# Designing a minibinder against FliS

The target is the flagellar secretion chaperone FliS from Neisseriales.

Target sequence: MGINRQLQQFQRAYQDDVLQTKVLGASPVELIVLLYEGAIEALEQAQKAIGDGNIPLKGKMVNKASDIIEGLRAALDFERGGDLSPRLNELYVFANQQISLGHITNDASVLQQVIDLLRELLSGWQQLARDESARRGQGIPHA

Starting binder: MKFSKKDLEKIKEKAKEDTPEAVLYTALLFEYSDDEEEIEEIKKYFEEKGPESSRKLVKFIRSRR

A model of the two together, with the target as the first chain:
């Protein structure tokens, strides 16, 4: 019995550094965290592209961030059990409006407003993801 | 955030499933690629053959642009 569990833990250790494990084993909250991180990173690259005068990179990164946020917004229809969905929908619509404004006006500070909003929301999602993981870790029986 | 080609294929499989989270996996495909031609092929596939939520997502993105 203990050997079989150790083999399963060993298989999970082989997957620790593989993104496949995170994506395929991820709860919806963990997927949301990954998407927020990707959107923030794309916006930061867009800010750098503004500073560098790299218009093609700016456009690419702005579109990437906007598409990710639209995916997050589209997913709200499937998670409509909570009070949060209408508020998040409004925040995502606002975020995309501000991304478009920052892009059109070439204004890194407008993009920073979106980054700050997403980071605030991300911290809540990250706490939820950590709490889920900690409960699983605490609940592992001694066998 | 870049995924390996192996991870990309797994994400594509998950995005094709008729599950509530499929559209989240579709959004991850947008994160993966910096190549606009590759993104267009992904969007074309999901617009034509994807789950309803992913098809709606792609159609909305195209209408916005």

All structures and binding outcomes here are predictions from modeled complexes, not measurements.

## Binder helix 2 and the N-terminus

In this model, p.Val23Ile appears to leave the binder worse at binding FliS. Binder Val23, in helix 2, rests against target Ala74 and Ala75. Isoleucine adds only one carbon, but the complex cannot be modeled reliably, so contacts offer no explanation. The starting binder remains the parent, the best design so far, on which new mutations are made and judged.

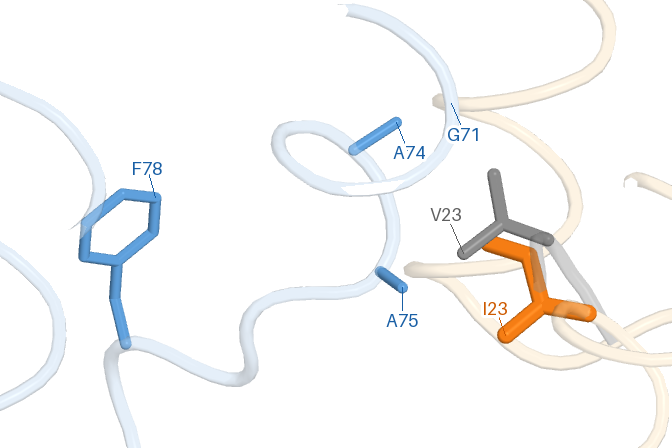
The p.Val23Ile site, with the old side chain gray, the new one orange, and target Gly71, Ala74, Ala75 and Phe78 blue. These views use one predicted model apiece and draw its polar contacts as dashes; the discussion ignores those that don't recur across predictions.

One would expect the p.Met1Ser design to bind about as tightly as the parent. Binder Met1 touches target Leu34 and makes a backbone hydrogen bond to target Glu41, whereas serine finds no lasting partner. Elsewhere, binder Asp34 loses its salt bridge with target Lys64 while binder Arg64 gains a hydrogen bond to target Asn63, so losses and gains may cancel. Met1 stays.

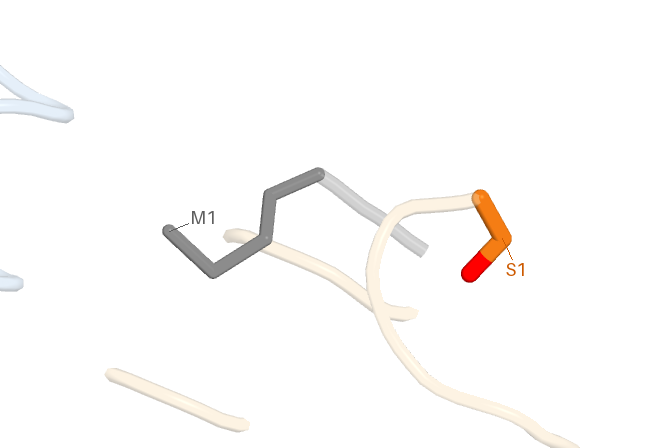
The p.Met1Ser site, with the old binder overlaid on the new pose and no target residue near enough to draw.

The predicted interface of p.Glu21Leu is likely worse than the parent's. Binder Glu21, in helix 2, only grazes target Leu31. Leucine removes a charge at this edge, but the design has no dependable placement on FliS, leaving the cause unclear. The mutation is dropped.

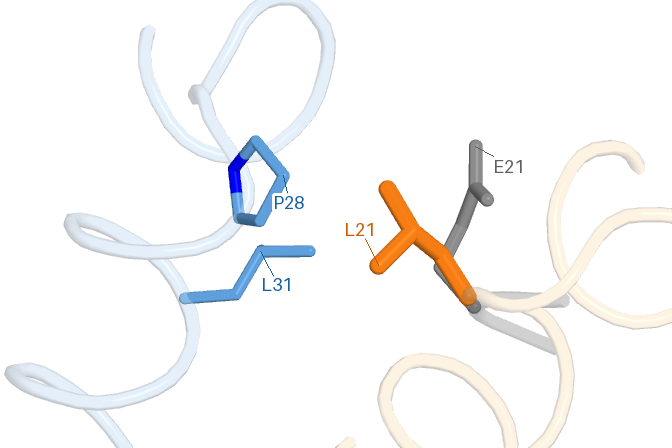
The p.Glu21Leu site beside target Pro28 and Leu31.

## Binder helices 1 and 4

For p.Asp7Leu, the computed effect on binding is favorable. Binder Asp7, in helix 1, meets only target Gln20; leucine keeps that contact and reaches target Leu19, Val23 and Leu24. This largely nonpolar patch probably suits leucine better than a carboxylate, which is costly to remove from water. The design becomes the parent.

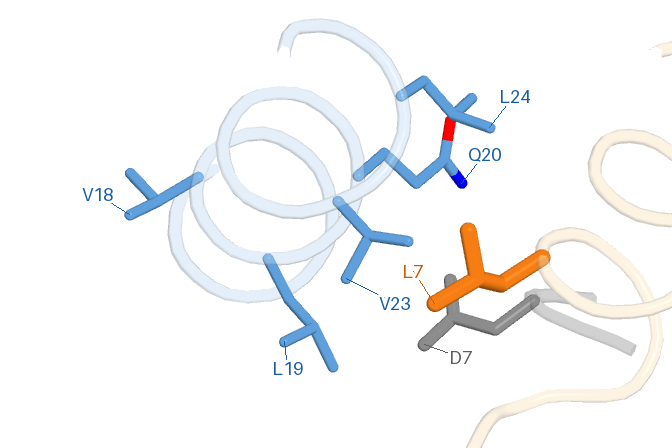
The p.Asp7Leu site among target Leu19, Gln20, Val23 and Leu24.

What p.Lys10Gln + p.Leu57Gln produces is weaker predicted binding. In helix 1, binder Gln10 keeps lysine's contact with target Leu24 but loses target Gln20. In helix 4, binder Gln57 gives up leucine's packing against target Glu70 and Gly71 without replacing it. Either loss could matter, and neither mutation is kept.

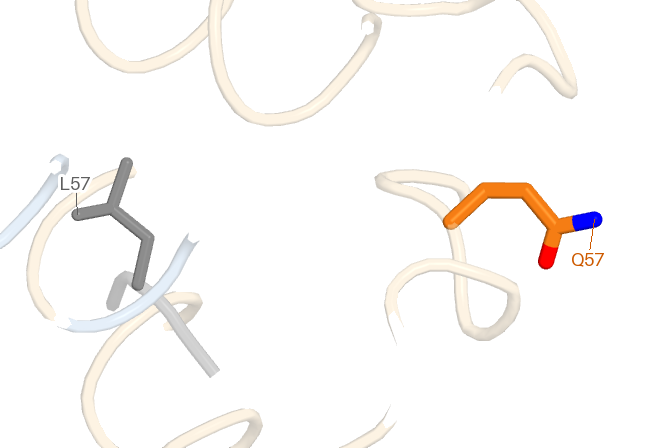
The p.Leu57Gln site, with the old binder overlaid on the new pose and no target residue near enough to draw.

## The contact face of binder helix 2

In this model, p.Val23Ile + p.Glu31Ala appears to make the binder far better at binding. Direct partners hold steady: binder residue 23 still meets target Ala74 and Ala75, and binder residue 31 still meets target Ile68. Next door, however, binder Tyr32 gains hydrogen bonds to the backbone of target Leu34 and Gly38.

Replacing a charged glutamate with a small alanine may let the helix settle closer. Ile23 alone fares worse in the starting binder, but Ala31 is never tested alone and the parent has since changed, so the credit belongs to the pair. Both carry forward.

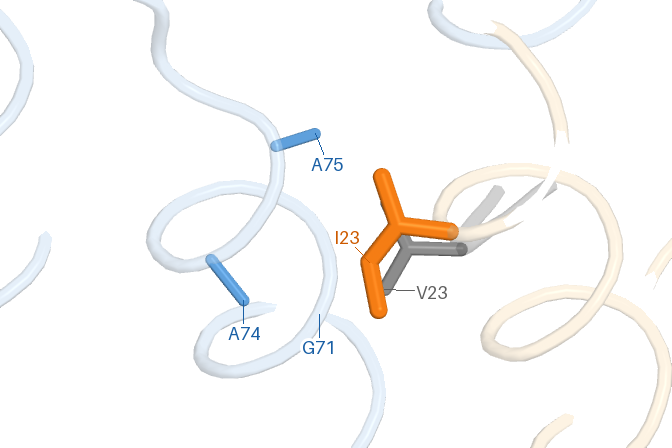
The p.Val23Ile site against target Gly71, Ala74 and Ala75.

One would expect p.Tyr25Met to bind far more weakly than this new parent. Methionine preserves binder Tyr25's packing against target Leu31, but has no hydroxyl to hydrogen-bond with the backbone of target Val23. That bond plausibly anchors the helix, and new contacts elsewhere with target Phe78 do not compensate. Tyr25 stays.

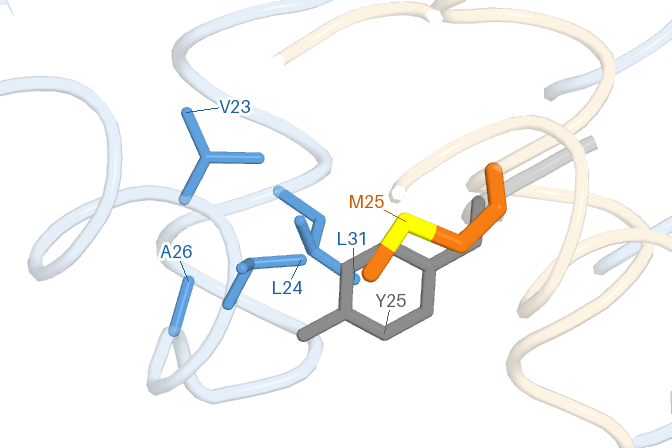
The p.Tyr25Met site near target Val23, Leu24, Ala26 and Leu31.

The modeled interface of p.Lys14Glu + p.Ala31Pro is likely far worse than the parent's. Binder Glu14, in helix 1, loses lysine's glancing contact with target Leu24, while binder Pro31 still touches target Ile68. Binder Phe3 and Leu7 also lose target Leu19. Proline lacks the amide hydrogen that a helix needs and may distort helix 2, though its effect cannot be separated from the charge reversal. Both mutations are discarded.

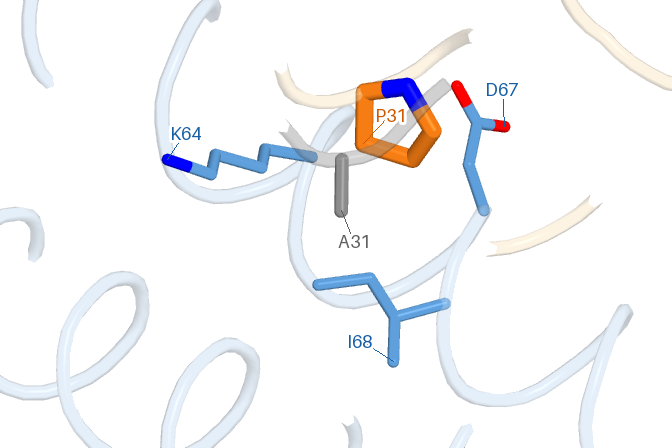
The p.Ala31Pro site beside target Lys64, Asp67 and Ile68.

## Around target Leu19, Val23 and Pro28

For p.Phe3Met, the predicted effect on binding is unfavorable. Binder Phe3, in the N-terminal loop, covers target Leu19 and Val23, while methionine reaches only the valine. A broad, rigid ring may span this patch better than a flexible chain. Binder Arg65 also loses its salt bridge with target Asp67. The parent stands.

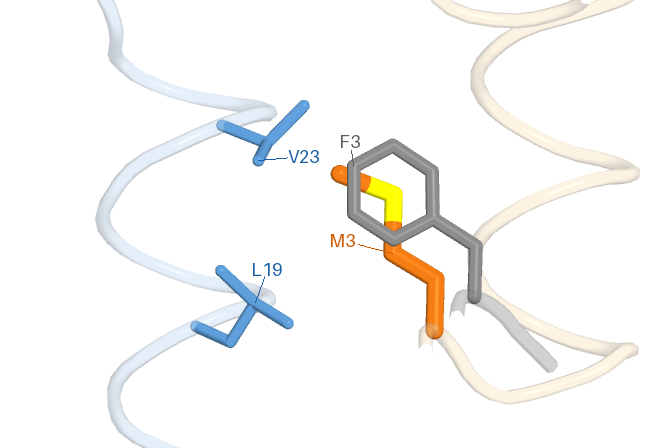
The p.Phe3Met site against target Leu19 and Val23.

What p.Phe3Ile + p.Leu7Asp yields is weaker computed binding. Binder Ile3 has no stable hold on target Leu19 or Val23, and binder Asp7 trades leucine's broad packing for a brush with target Gln20. This agrees with the earlier advantage of leucine over aspartate, although isoleucine's share of the loss is unknown. Neither is retained.

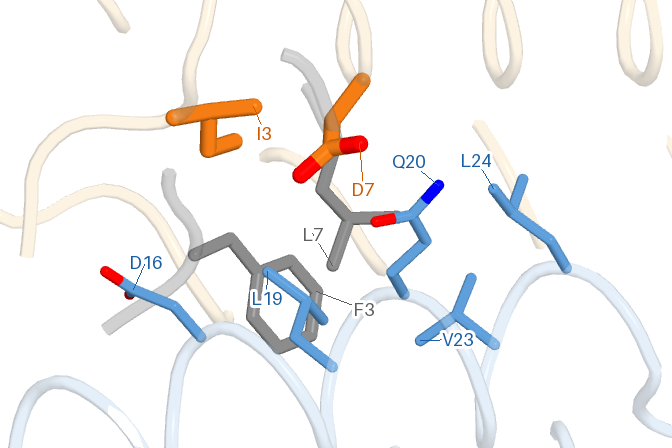
The p.Phe3Ile + p.Leu7Asp sites with target Asp16, Leu19, Gln20, Val23 and Leu24.

In this model, p.Ile11Val + p.Tyr25Thr + p.Leu57Ile + p.Arg64Gly appears to leave the binder far worse at binding. In the parent, Ile11 and Tyr25 engage target Val23, Leu57 lies against target Glu70 and Gly71, and Arg64 skims target Ser66. The new complex is too uncertain for its contacts to be read. Threonine is probably too short to reproduce tyrosine's hydrogen bond, but no single mutation can be blamed. All are dropped.

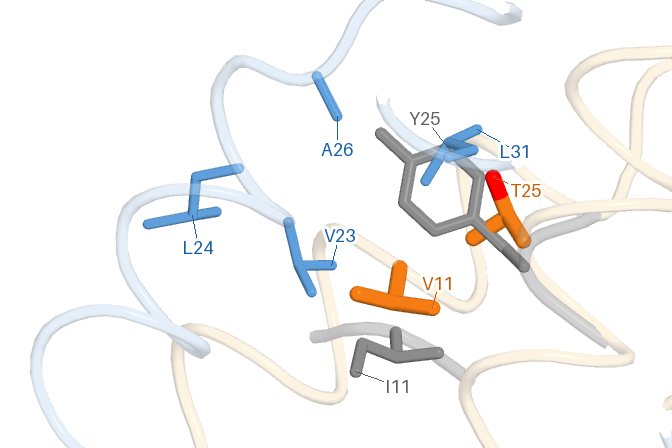
The p.Ile11Val + p.Tyr25Thr sites with target Val23, Leu24, Ala26 and Leu31.

One would expect p.Glu21Met to bind more weakly than the parent. Binder Glu21 now touches target Pro28, and methionine adds target Ser27 and Leu31, so the contacts do not explain the decline. Since leucine also fares worse here, this edge may prefer a charged, water-friendly residue. Glu21 stays.

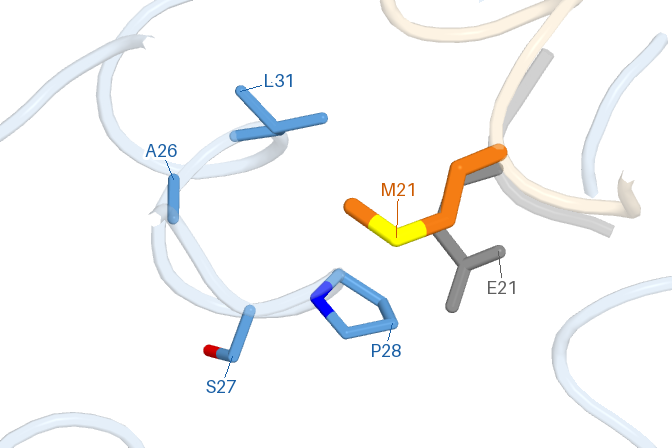
The p.Glu21Met site near target Ala26, Ser27, Pro28 and Leu31.

## Along binder helices 2, 3 and 4

The predicted interface of p.Ala22Ser + p.Glu38Asp + p.Lys43Leu + p.Phe60Tyr is likely better than the parent's. Binder positions 22, in helix 2, and 38 and 43, in helix 3, make no persistent target contact before or after. In helix 4, binder Tyr60 keeps phenylalanine's contact with target Glu70 and adds target Ser66, a polar setting that may suit its hydroxyl. Binder Leu28 also gains target Leu34, and binder Arg64 hydrogen-bonds to target Asn63. No mutation is tested separately, and all enter the new parent.

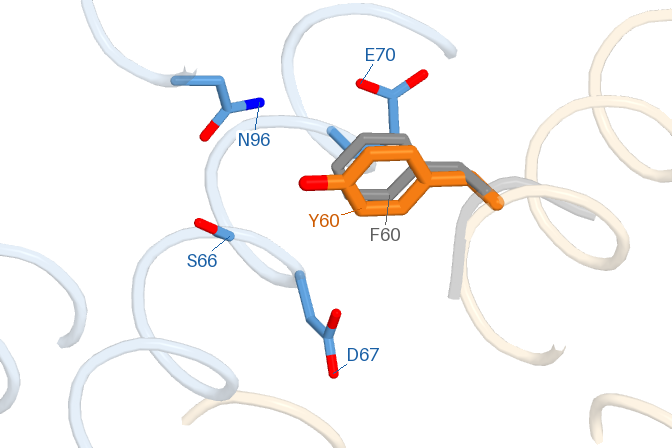
The p.Phe60Tyr site with target Ser66, Asp67, Glu70 and Asn96.

For p.Tyr32Phe, the computed effect on binding is strongly unfavorable. Only a hydroxyl is removed from binder helix 2, but with it go the hydrogen bonds to the backbone of target Leu34 and Gly38. The remaining ring hardly reaches either residue, suggesting that those bonds hold it in place. Tyr32 stays.

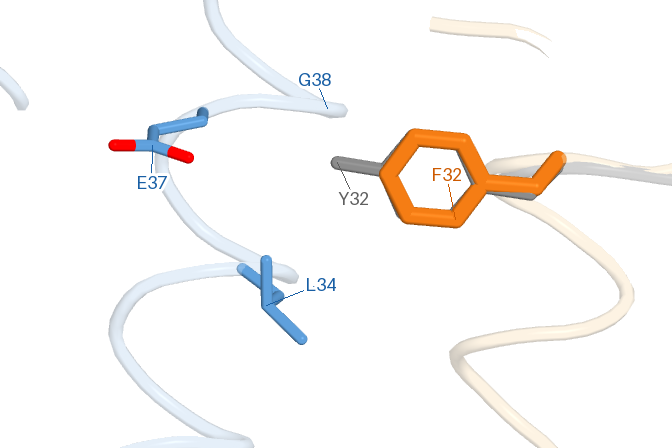
The p.Tyr32Phe site beside target Leu34, Glu37 and Gly38.

What p.Phe30Thr produces is far weaker predicted binding. Binder Phe30, in helix 2, lies across target Asp67 and Ile68, and the smaller threonine holds neither. Binder Leu28's packing and Tyr32's hydrogen bond with target Leu34 also disappear, so the ring may help seat the whole helix. The parent is unchanged.

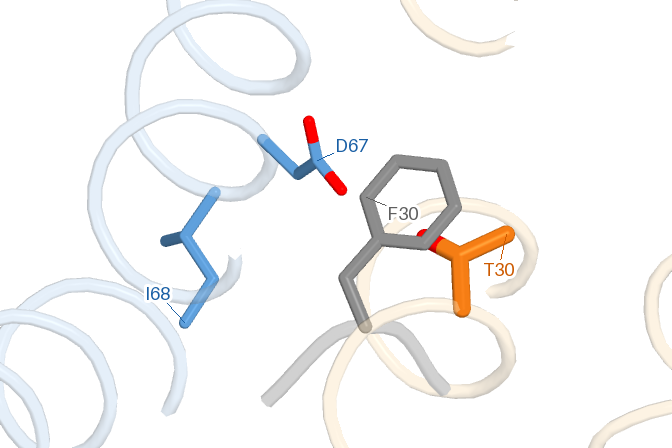
The p.Phe30Thr site beside target Asp67 and Ile68.

In this model, p.Leu57His appears to make the binder better at binding. Binder Leu57 simply rests against target Glu70 and Gly71. Histidine lies against target Glu70, Arg73 and Ala74 and hydrogen-bonds to target Glu70 and Asp77. Its flat, polar ring seems suited to this charged surface. Glutamine finds no partner here in the earlier paired design, so shape probably matters alongside polarity. The mutation is kept.

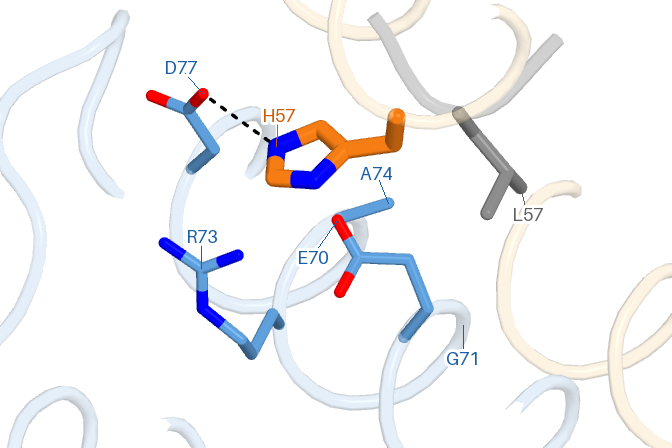
The p.Leu57His site among target Glu70, Gly71, Arg73, Ala74 and Asp77.

## The whole interface

The best design carries p.Asp7Leu + p.Ala22Ser + p.Val23Ile + p.Glu31Ala + p.Glu38Asp + p.Lys43Leu + p.Leu57His + p.Phe60Tyr. Its interface is modeled confidently, and it is predicted to bind far better than the starting binder.

Final binder: MKFSKKLLEKIKEKAKEDTPESILYTALLFAYSDDEEDIEEILKYFEEKGPESSRKHVKYIRSRR

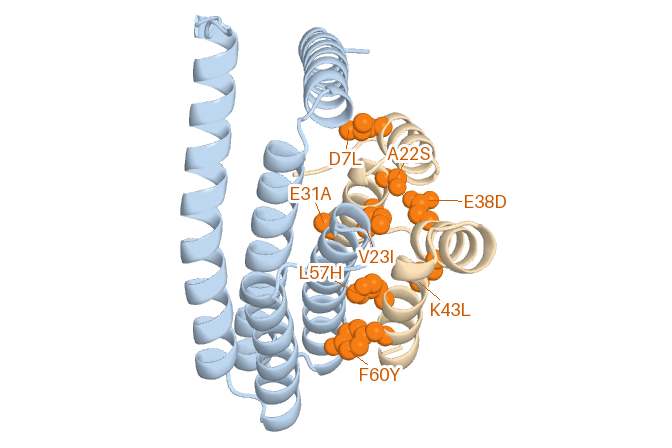
The final complex, with FliS pale blue, the binder pale orange and side chains that differ from the start as orange spheres.

The predictions favor bulky nonpolar residues at binder positions 3 and 7, here phenylalanine and leucine, over target Leu19 and Val23. In binder helix 2, they favor Phe30 against target Ile68, the pairing of Ile23 with a small Ala31, and tyrosines at 25 and 32 whose hydroxyls reach the target backbone. Between these, binder Leu24 and Leu28 cover target Leu35, though neither is varied.

Along binder helix 4, the predictions favor polar partners for an acidic surface: His57 for target Glu70 and Asp77, with binder Tyr60 alongside and binder Arg64 and Arg65 forming salt bridges with target Asp67. They disfavor removing either helix 2 tyrosine's hydroxyl, shrinking Phe30, placing aspartate at binder position 7 or making position 21 nonpolar. Proline in the body of helix 2 is probably also best avoided.